The target was D-aminoacyl-tRNA deacylase from Actinomycetes: MRAVVQRVSSASVTVDGTTVGAIDEPGLLVLVGVTHTDTPAEAARLAAKLWGLRILSGEKSCSDIGAPLLVVSQFTLYGDTRKGRRPTWQAAAPGPVAEPLVEAVCAELRGLGAHVETGVFGADMKVGLTNDGPITLVLEI

The starting binder was a nanobody, numbered here sequentially rather than by an antibody scheme: QVQLQESGGGLVQAGGSLRLSCAASGSIDRIIYMGWYRQAPGKQREFVAISDDGSTRYAGSVKGRFTISRDNAKNTVYLQMNSLEPEDTAVYYCNVQTINRFYWGQGTQVTVSA

Co-folded model of the target and the binder:
């Protein structure tokens, strides 16, 4: 399971011009990609990592200050760009496998006490953010 | 927007064969996965078969009896179902996935009588 994590002062997801998820305070935007071998165990480990990750102001975590997370599915995190100019995608899990695992990340975070906002899985999402740092991390679970 | 047209369902006796097809139409980005899922009454939707540009995968319960194939020129996926059993009775759903979107068909009923 992969994540791209950005510290944000704000972030939002729109679908067809309608906001479907947003955070309007300091927090994390999290893009989550799923591979074929992922299980709920990877979702639980990612959620725990995100909750305790000390990249907010003052080296605080979301758990330290109750900061929100906006979690968005991202199939393309498993894109392979090593050969030619057209990426390959075979390492990315198909949507019906990925969707319940992205939902499991959100459920695990909420079970830890997080405020979790989401996009709409498989929709044509526009993601807007202000990266406040900038701080961006790539997580492999 | 992509539209999926499923066909080939129906009633068949045990041991019989059916061929499902699903044609994707509309403004289609590059298709990464085309696949089949099914839902029997009172059960969760389950995986049947999936195809990408280089490989196929099957649920264990259908392996050796079902064959998935693609016609990329027509954006169409097929499911050849042989040696059908009453346990194969379900609504069969086509699924098509691009890099950023995925689509479900409306479903087609397959009924296998003893």
């Amino acid at each position: 399971m992969r994540a791209v994590v950005q510290r944000v002062s704000s972030a939002s997801v729109t679908v067809d011009g309608t906001t479907v998820g947003a955070i309007d305070e300091p927090g994390l935007l999290v893009l989550v990609g799923v591979t074929h071998t992922d299980t709920p165990a990877e979702a639980a480990r990612l959620a725990a990592k995100l909750w305790g990750l000390r990249i907010l102001s003052g080296e605080k975590s979301c758990s330290d200050i109750g900061a929100p997370l906006l979690v968005v599915s991202q199939f393309t995190l498993y894109g392979d760009t090593r050969k030619g100019r057209r990426p390959t995608w075979q390492a990315a899990a198909p949507g019906p496998v990925a969707e319940p695992l992205v939902e499991a990340v959100c459920a695990e975070l909420r079970g830890l006490g997080a405020h979790v906002e989401t996009g709409v899985f498989g929709a044509d999402m526009k993601v807007g953010l202000t990266n406040d740092g900038p701080i961006t991390l790539v997580l492999e679970i | 927007q992509v539209q999926l047209q499923e066909s080939g369902g129906g009633l068949v006796q045990a041991g019989g064969s059916l061929r499902l097809s699903c044609a994707a139409s509309g403004s289609i980005d590059r298709i990464i996965y085309m696949g089949w899922y099914r839902q029997a009454p009172g059960k969760q939707r389950e995986f049947v078969a999936i195809s990408d540009d280089g490989s196929t995968r099957y649920a264990g319960s259908v392996k050796g009896r079902f064959t998935i194939s693609r016609d990329n020129a027509k954006n169409t996926v097929y499911l050849q179902m042989n040696s059908l059993e009453p346990e194969d009775t379900a609504v069969y759903y086509c699924n098509v996935q691009t890099i950023n979107r995925f689509y479900w068909g409306q479903g087609t009923q397959v009924t296998v009588s003893a």

The site on the target combined the aromatic rings of Phe75, Trp89 and Phe121 with a stretch of small residues and prolines from Ala92 to Val97. His36, Arg86, Gln90 and Asp124 supplied polar and charged groups. The nanobody met this surface with its three binding loops, CDR1 to CDR3, and part of its framework.

All structures and binding outcomes described here were computed, not measured. Each variant was compared with the parent sequence, meaning the best design up to that point.

## Variant 1: positions 30, 52 and 100

Changing arginine 30 to serine, aspartate 52 to glutamine and asparagine 100 to serine was computed to be strongly unfavorable. The binder's Arg30 had rested against target Arg86 despite their like charges, while the other two residues had only grazed the target. The variant could not be placed reliably, and the old contacts did not explain so large a loss.

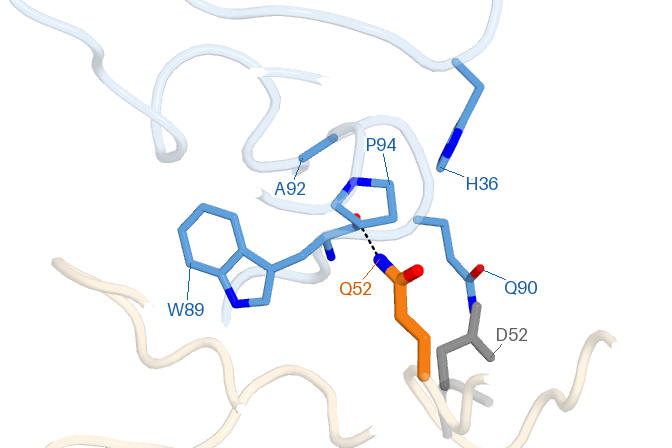
Aspartate 52 to glutamine near target Trp89 and Gln90, with the old side chain gray, the new one orange and target residues blue. Each close-up shows one of several predicted models, with close polar atoms joined by dashes; the discussion ignores those that don't recur across predictions.

## Variant 2: positions 97 and 102

With glutamine 97 changed to tyrosine and phenylalanine 102 to asparagine, the nanobody was predicted to bind far more weakly. In CDR3, Gln97 had hydrogen-bonded to the backbone of target Gly95, and Phe102 had covered target Phe121 and Gly122. No dependable complex emerged, and either crowding by tyrosine or loss of the phenyl ring could have been responsible.

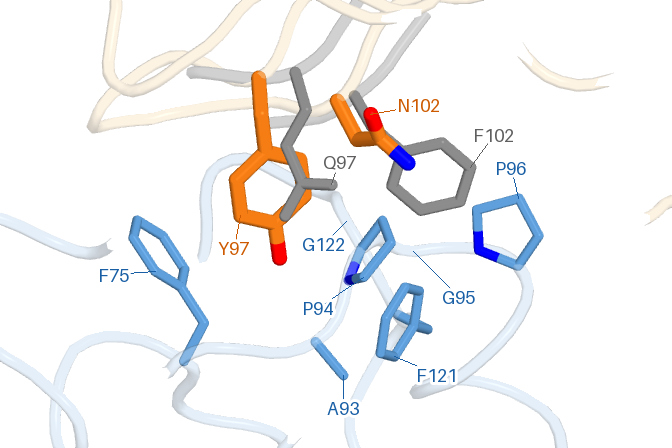
Glutamine 97 to tyrosine and phenylalanine 102 to asparagine, with target Phe75, Gly95 and Phe121.

## Variant 3: positions 30, 32 and 33

Three CDR1 changes, arginine 30 to serine, isoleucine 32 to valine and tyrosine 33 to phenylalanine, were together computed to be unfavorable. The binder's Tyr33 had lain against target Phe75 and Pro94 while hydrogen-bonding to His36 and the Ala92 backbone. Phenylalanine kept the ring but lacked the hydroxyl, a plausible cost, although the new binding geometry was uncertain.

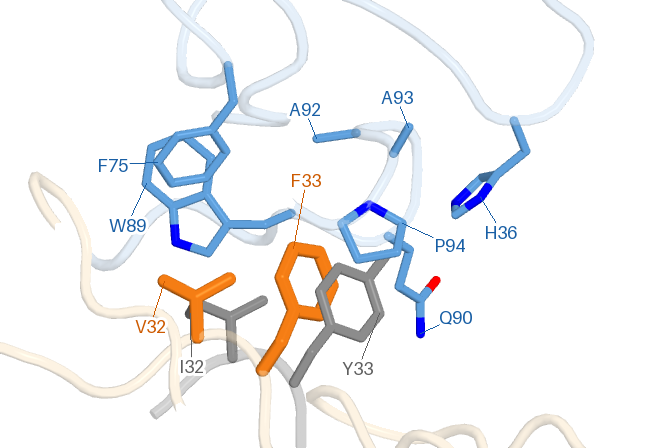
Tyrosine 33 to phenylalanine and isoleucine 32 to valine, beside target Phe75, Trp89 and Ala92.

## Variant 4: positions 30, 33 and 57

Combining arginine 30 to serine, tyrosine 33 to phenylalanine and arginine 57 to tyrosine gave much weaker predicted binding. The binder's Tyr33 and its CDR2 residue Arg57 had both hydrogen-bonded to target His36. Altering both may have loosened that region, but there was no trustworthy structure to confirm it.

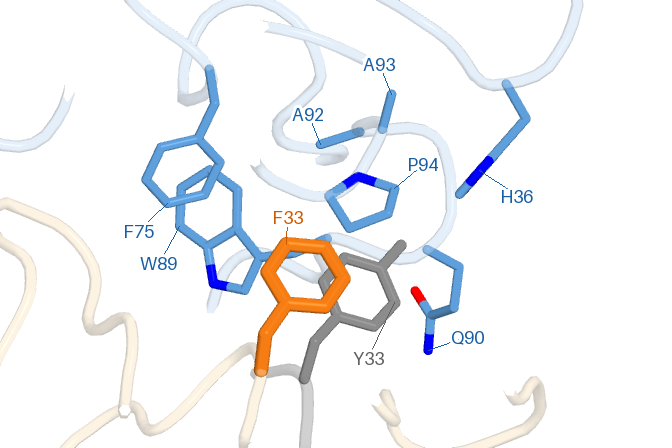
Tyrosine 33 to phenylalanine, with target His36, Ala92 and Pro94.

## Variant 5: positions 33, 50 and 99

This variant changed tyrosine 33 to valine, isoleucine 50 to methionine and isoleucine 99 to leucine, and was predicted to bind far more weakly. The binder's Ile50 had contacted target Pro94, and Ile99 target Trp89. Their replacements stayed hydrophobic, whereas valine gave up tyrosine's ring and hydroxyl. That made position 33 the likeliest suspect, though the complex was left unresolved.

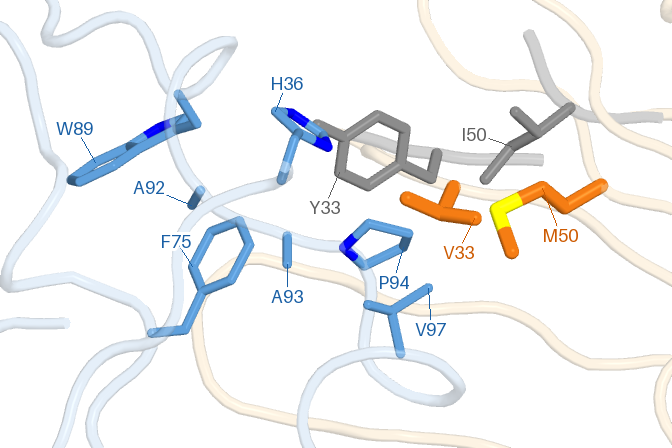
Tyrosine 33 to valine and isoleucine 50 to methionine, near target Phe75 and Pro94.

## Variant 6: positions 32, 57 and 100

Changing isoleucine 32 to valine, arginine 57 to tyrosine and asparagine 100 to arginine was computed to be favorable, and all three entered the parent sequence. The binder's Val32 still contacted target Phe75 and Trp89, and Tyr57 preserved the hydrogen bond to target His36. Where Asn100 had only brushed the surface, the longer, positively charged Arg100 formed a salt bridge with target Asp124.

Nearby, the binder's Phe102 gained a backbone-to-backbone hydrogen bond with target Gly122, suggesting a better-seated CDR3. In the framework, Phe47 gained contact with target Pro96 as Trp104 lost it.

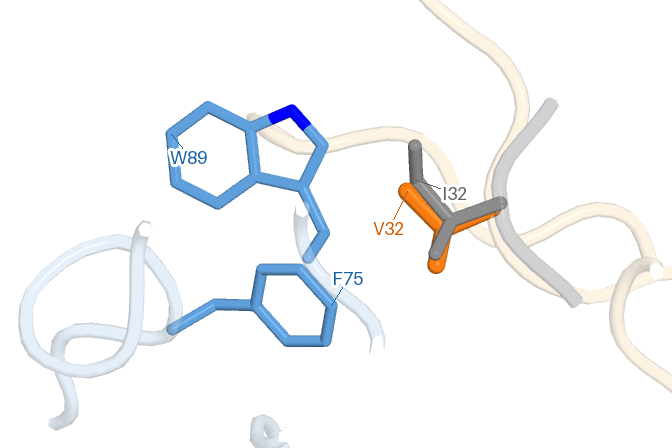
Isoleucine 32 to valine, with target Phe75 and Trp89.

## Variant 7: positions 32 and 100

With valine 32 changed to isoleucine and arginine 100 to leucine, the nanobody was predicted to bind more weakly. Either residue at position 32 reached target Phe75 and Trp89, but uncharged Leu100 lost the salt bridge and merely skimmed target Ala123. This pointed to the charge pair as useful, without isolating it.

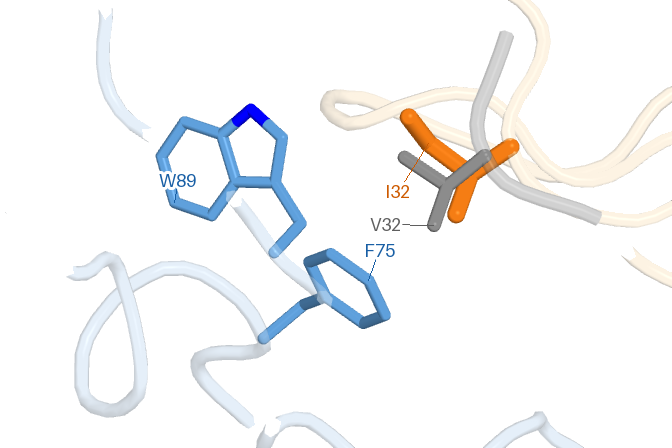
Valine 32 to isoleucine, with target Phe75 and Trp89.

## Variant 8: positions 99 and 102

The pair isoleucine 99 to methionine and phenylalanine 102 to tyrosine was computed to be strongly unfavorable. The binder's Ile99 had sat against target Trp89, and Phe102 among target Gly95, Phe121 and Gly122. Both replacements were longer, so these spots may have had little spare room, but no convincing arrangement was found to show a clash.

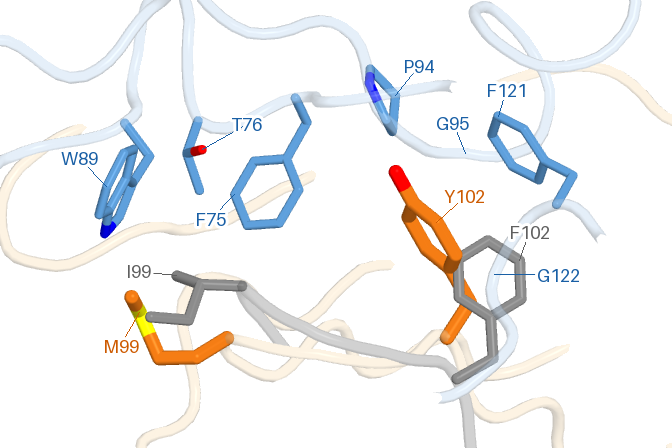
Phenylalanine 102 to tyrosine and isoleucine 99 to methionine, near target Trp89, Gly95 and Phe121.

## Variant 9: positions 57 and 99

Changing tyrosine 57 to threonine and isoleucine 99 to valine was computed to be roughly neutral, so neither was kept. The binder's Val99 still reached target Trp89, but the short Thr57 made no lasting contact, and Phe102 lost its backbone hydrogen bond. The binder's Tyr33 picked up hydrogen bonds to target His36 and the Gln90 backbone, which may have compensated.

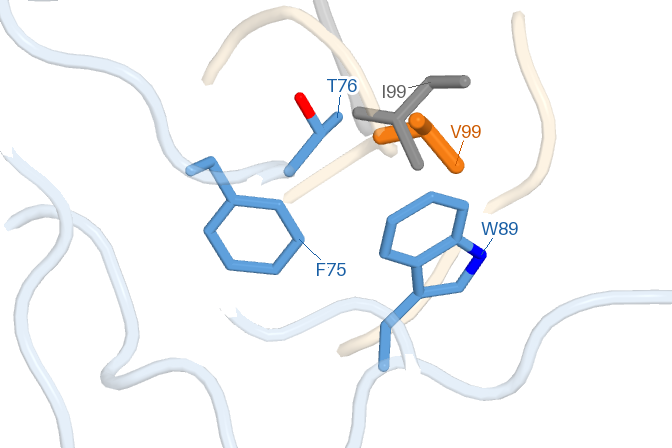
Isoleucine 99 to valine, beside target Phe75, Thr76 and Trp89.

## Variant 10: positions 52 and 97

This variant changed aspartate 52 to asparagine and glutamine 97 to glutamate, and was predicted to bind more tightly, becoming the parent sequence. The binder's Glu97 kept the hydrogen bond to the target's Gly95 backbone and added contact with Pro94. Since target Gly95 began a helix, where exposed backbone NH groups suit a negative charge, glutamate may have been the better partner.

The binder's Asn52 lightly touched target Trp89 and Gln90, where aspartate had made no consistent contact. Its Tyr57 also settled against target Pro94 and Val97.

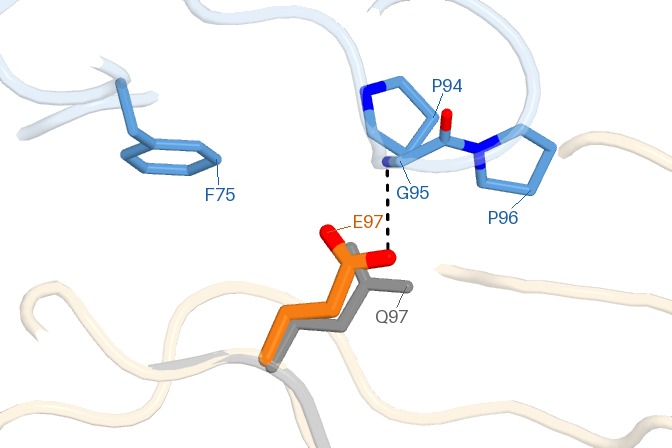
Glutamine 97 to glutamate, with target Pro94, Gly95 and Pro96.

## Variant 11: positions 54, 55 and 99

Combining glycine 54 to glutamate, serine 55 to isoleucine and isoleucine 99 to valine gave tighter predicted binding, and all three were carried forward. In CDR2, Gly54 and Ser55 had scarcely reached target Gln90 and His36, respectively, and their larger replacements lay against those same residues. Val99 simply maintained contact with target Trp89, so the gain probably came from filling space around CDR2.

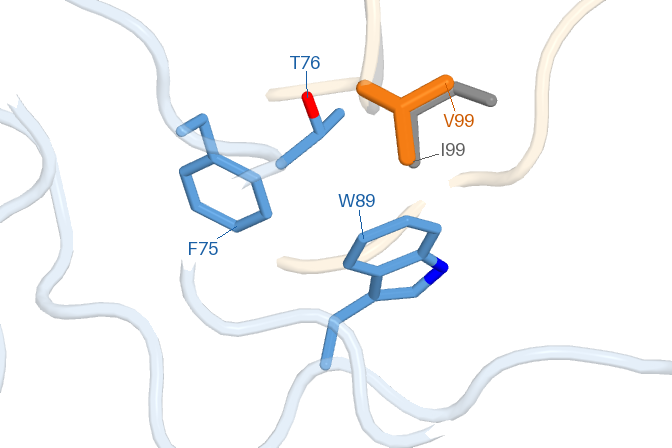
Isoleucine 99 to valine, with target Phe75, Thr76 and Trp89.

## Variant 12: positions 33, 50 and 55

Changing tyrosine 33 to phenylalanine, isoleucine 50 to phenylalanine and isoleucine 55 to leucine was computed to be strongly unfavorable. The binder's Phe50 still met target Pro94 and Pro96, and Leu55 still met target His36. Phe33 also touched His36, but lost the hydrogen bond to the target's Ala92 backbone and the contact with Phe75. The missing hydroxyl was again suspect, though bulk at position 50 may have contributed.

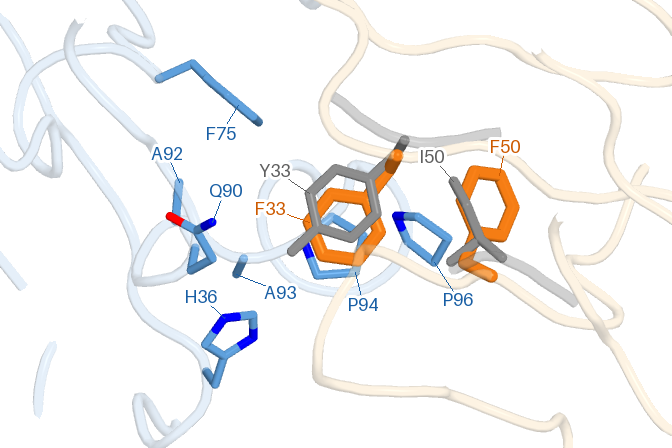
Tyrosine 33 and isoleucine 50 each changed to phenylalanine, near target Ala92, Pro94 and Pro96.

## Variant 13: positions 33, 55 and 102

With tyrosine 33 changed to methionine, isoleucine 55 to serine and phenylalanine 102 to histidine, the nanobody was predicted to bind far more weakly. It found no well-defined placement. The changes removed a ring beside target Pro94, shortened the side chain at His36 and put a polar ring by Phe121, any of which could have weakened packing.

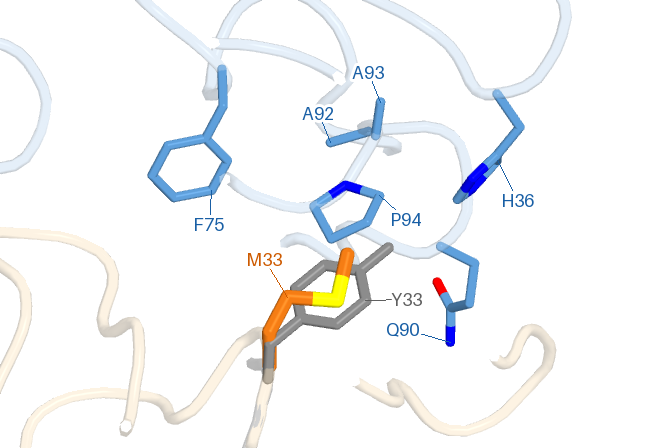
Tyrosine 33 to methionine, with target Phe75, Ala92 and Pro94.

## Variant 14: positions 33, 57 and 102

Together, tyrosine 33 to isoleucine, tyrosine 57 to leucine and phenylalanine 102 to glutamine were computed to be highly unfavorable. These binder rings had lined the target from Ala93 to Val97, and both tyrosines had made hydrogen bonds. The modelled complex was unreliable, but losing flat surfaces and hydroxyls at once offered a reasonable explanation.

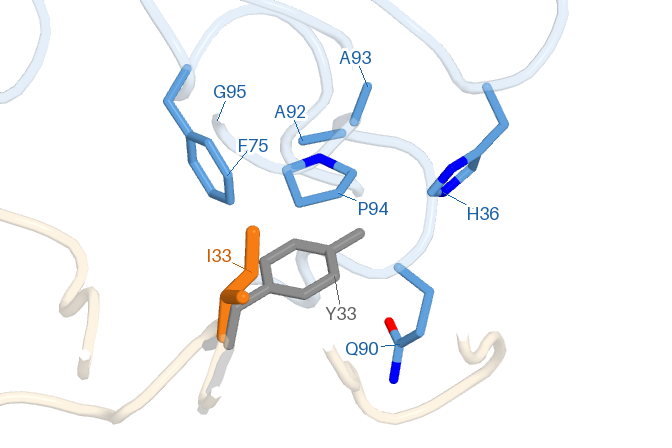
Tyrosine 33 to isoleucine, laid onto the parent sequence's pose near target Phe75, Ala92 and Pro94.

## Variant 15: positions 32, 33 and 100

This variant changed valine 32 to proline, tyrosine 33 to isoleucine and arginine 100 to glycine, and was predicted to bind much more weakly. It lacked the side chains that had bonded to target Ala92 and Asp124, and proline may have distorted CDR1 beside target Phe75 and Trp89. No credible structure emerged to separate these effects.

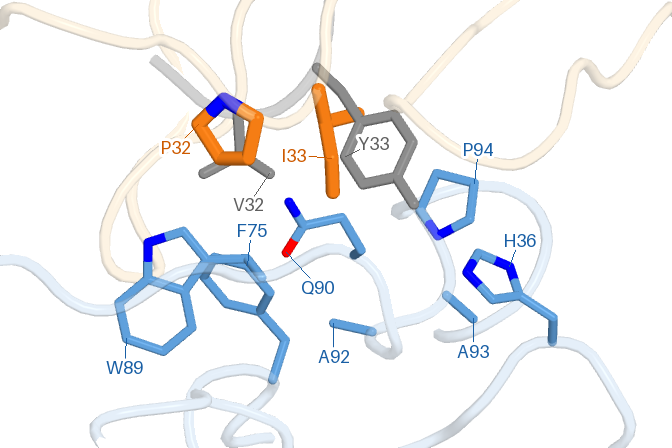
Tyrosine 33 to isoleucine and valine 32 to proline, beside target Phe75, Trp89 and Ala92.

## What the predictions favored

The best design was variant 11, which included the changes from variants 6 and 10 and was predicted to bind far more tightly than the starting nanobody, with a confidently modelled interface.

Its sequence was: QVQLQESGGGLVQAGGSLRLSCAASGSIDRIVYMGWYRQAPGKQREFVAISNDEITYYAGSVKGRFTISRDNAKNTVYLQMNSLEPEDTAVYYCNVETVRRFYWGQGTQVTVSA

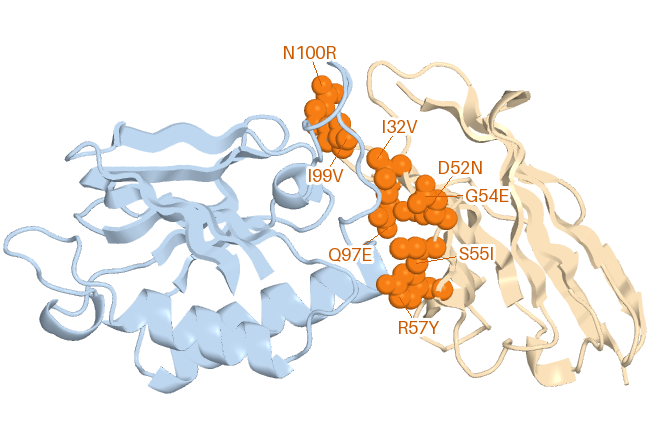
The final complex, with the target pale blue, the binder pale orange and side chains that differ from the start as orange spheres.

The predictions favored an aromatic center on the binder: Tyr33 against target Phe75 and Pro94, hydrogen-bonded to the Ala92 backbone, and Phe102 against target Phe121 and Gly122. Around it they favored branched hydrophobic residues, with Val32 and either valine or isoleucine at 99 on target Trp89, and Ile50 on target Pro94 and Pro96.

The preferred charges were Glu97 by the target's Gly95 backbone and Arg100 opposite target Asp124. In CDR2, the best-predicted design had side chains long enough to reach the surface: Glu54 to target Gln90, and Ile55 and Tyr57 to target His36.

The predictions argued against replacing the binder's Tyr33 or Phe102, even conservatively, or removing the charge at 100. Every such variant was computed to be unfavorable, although each carried other changes too. More tentatively, they discouraged bulkier or longer side chains at binder positions 50, 97 and 99.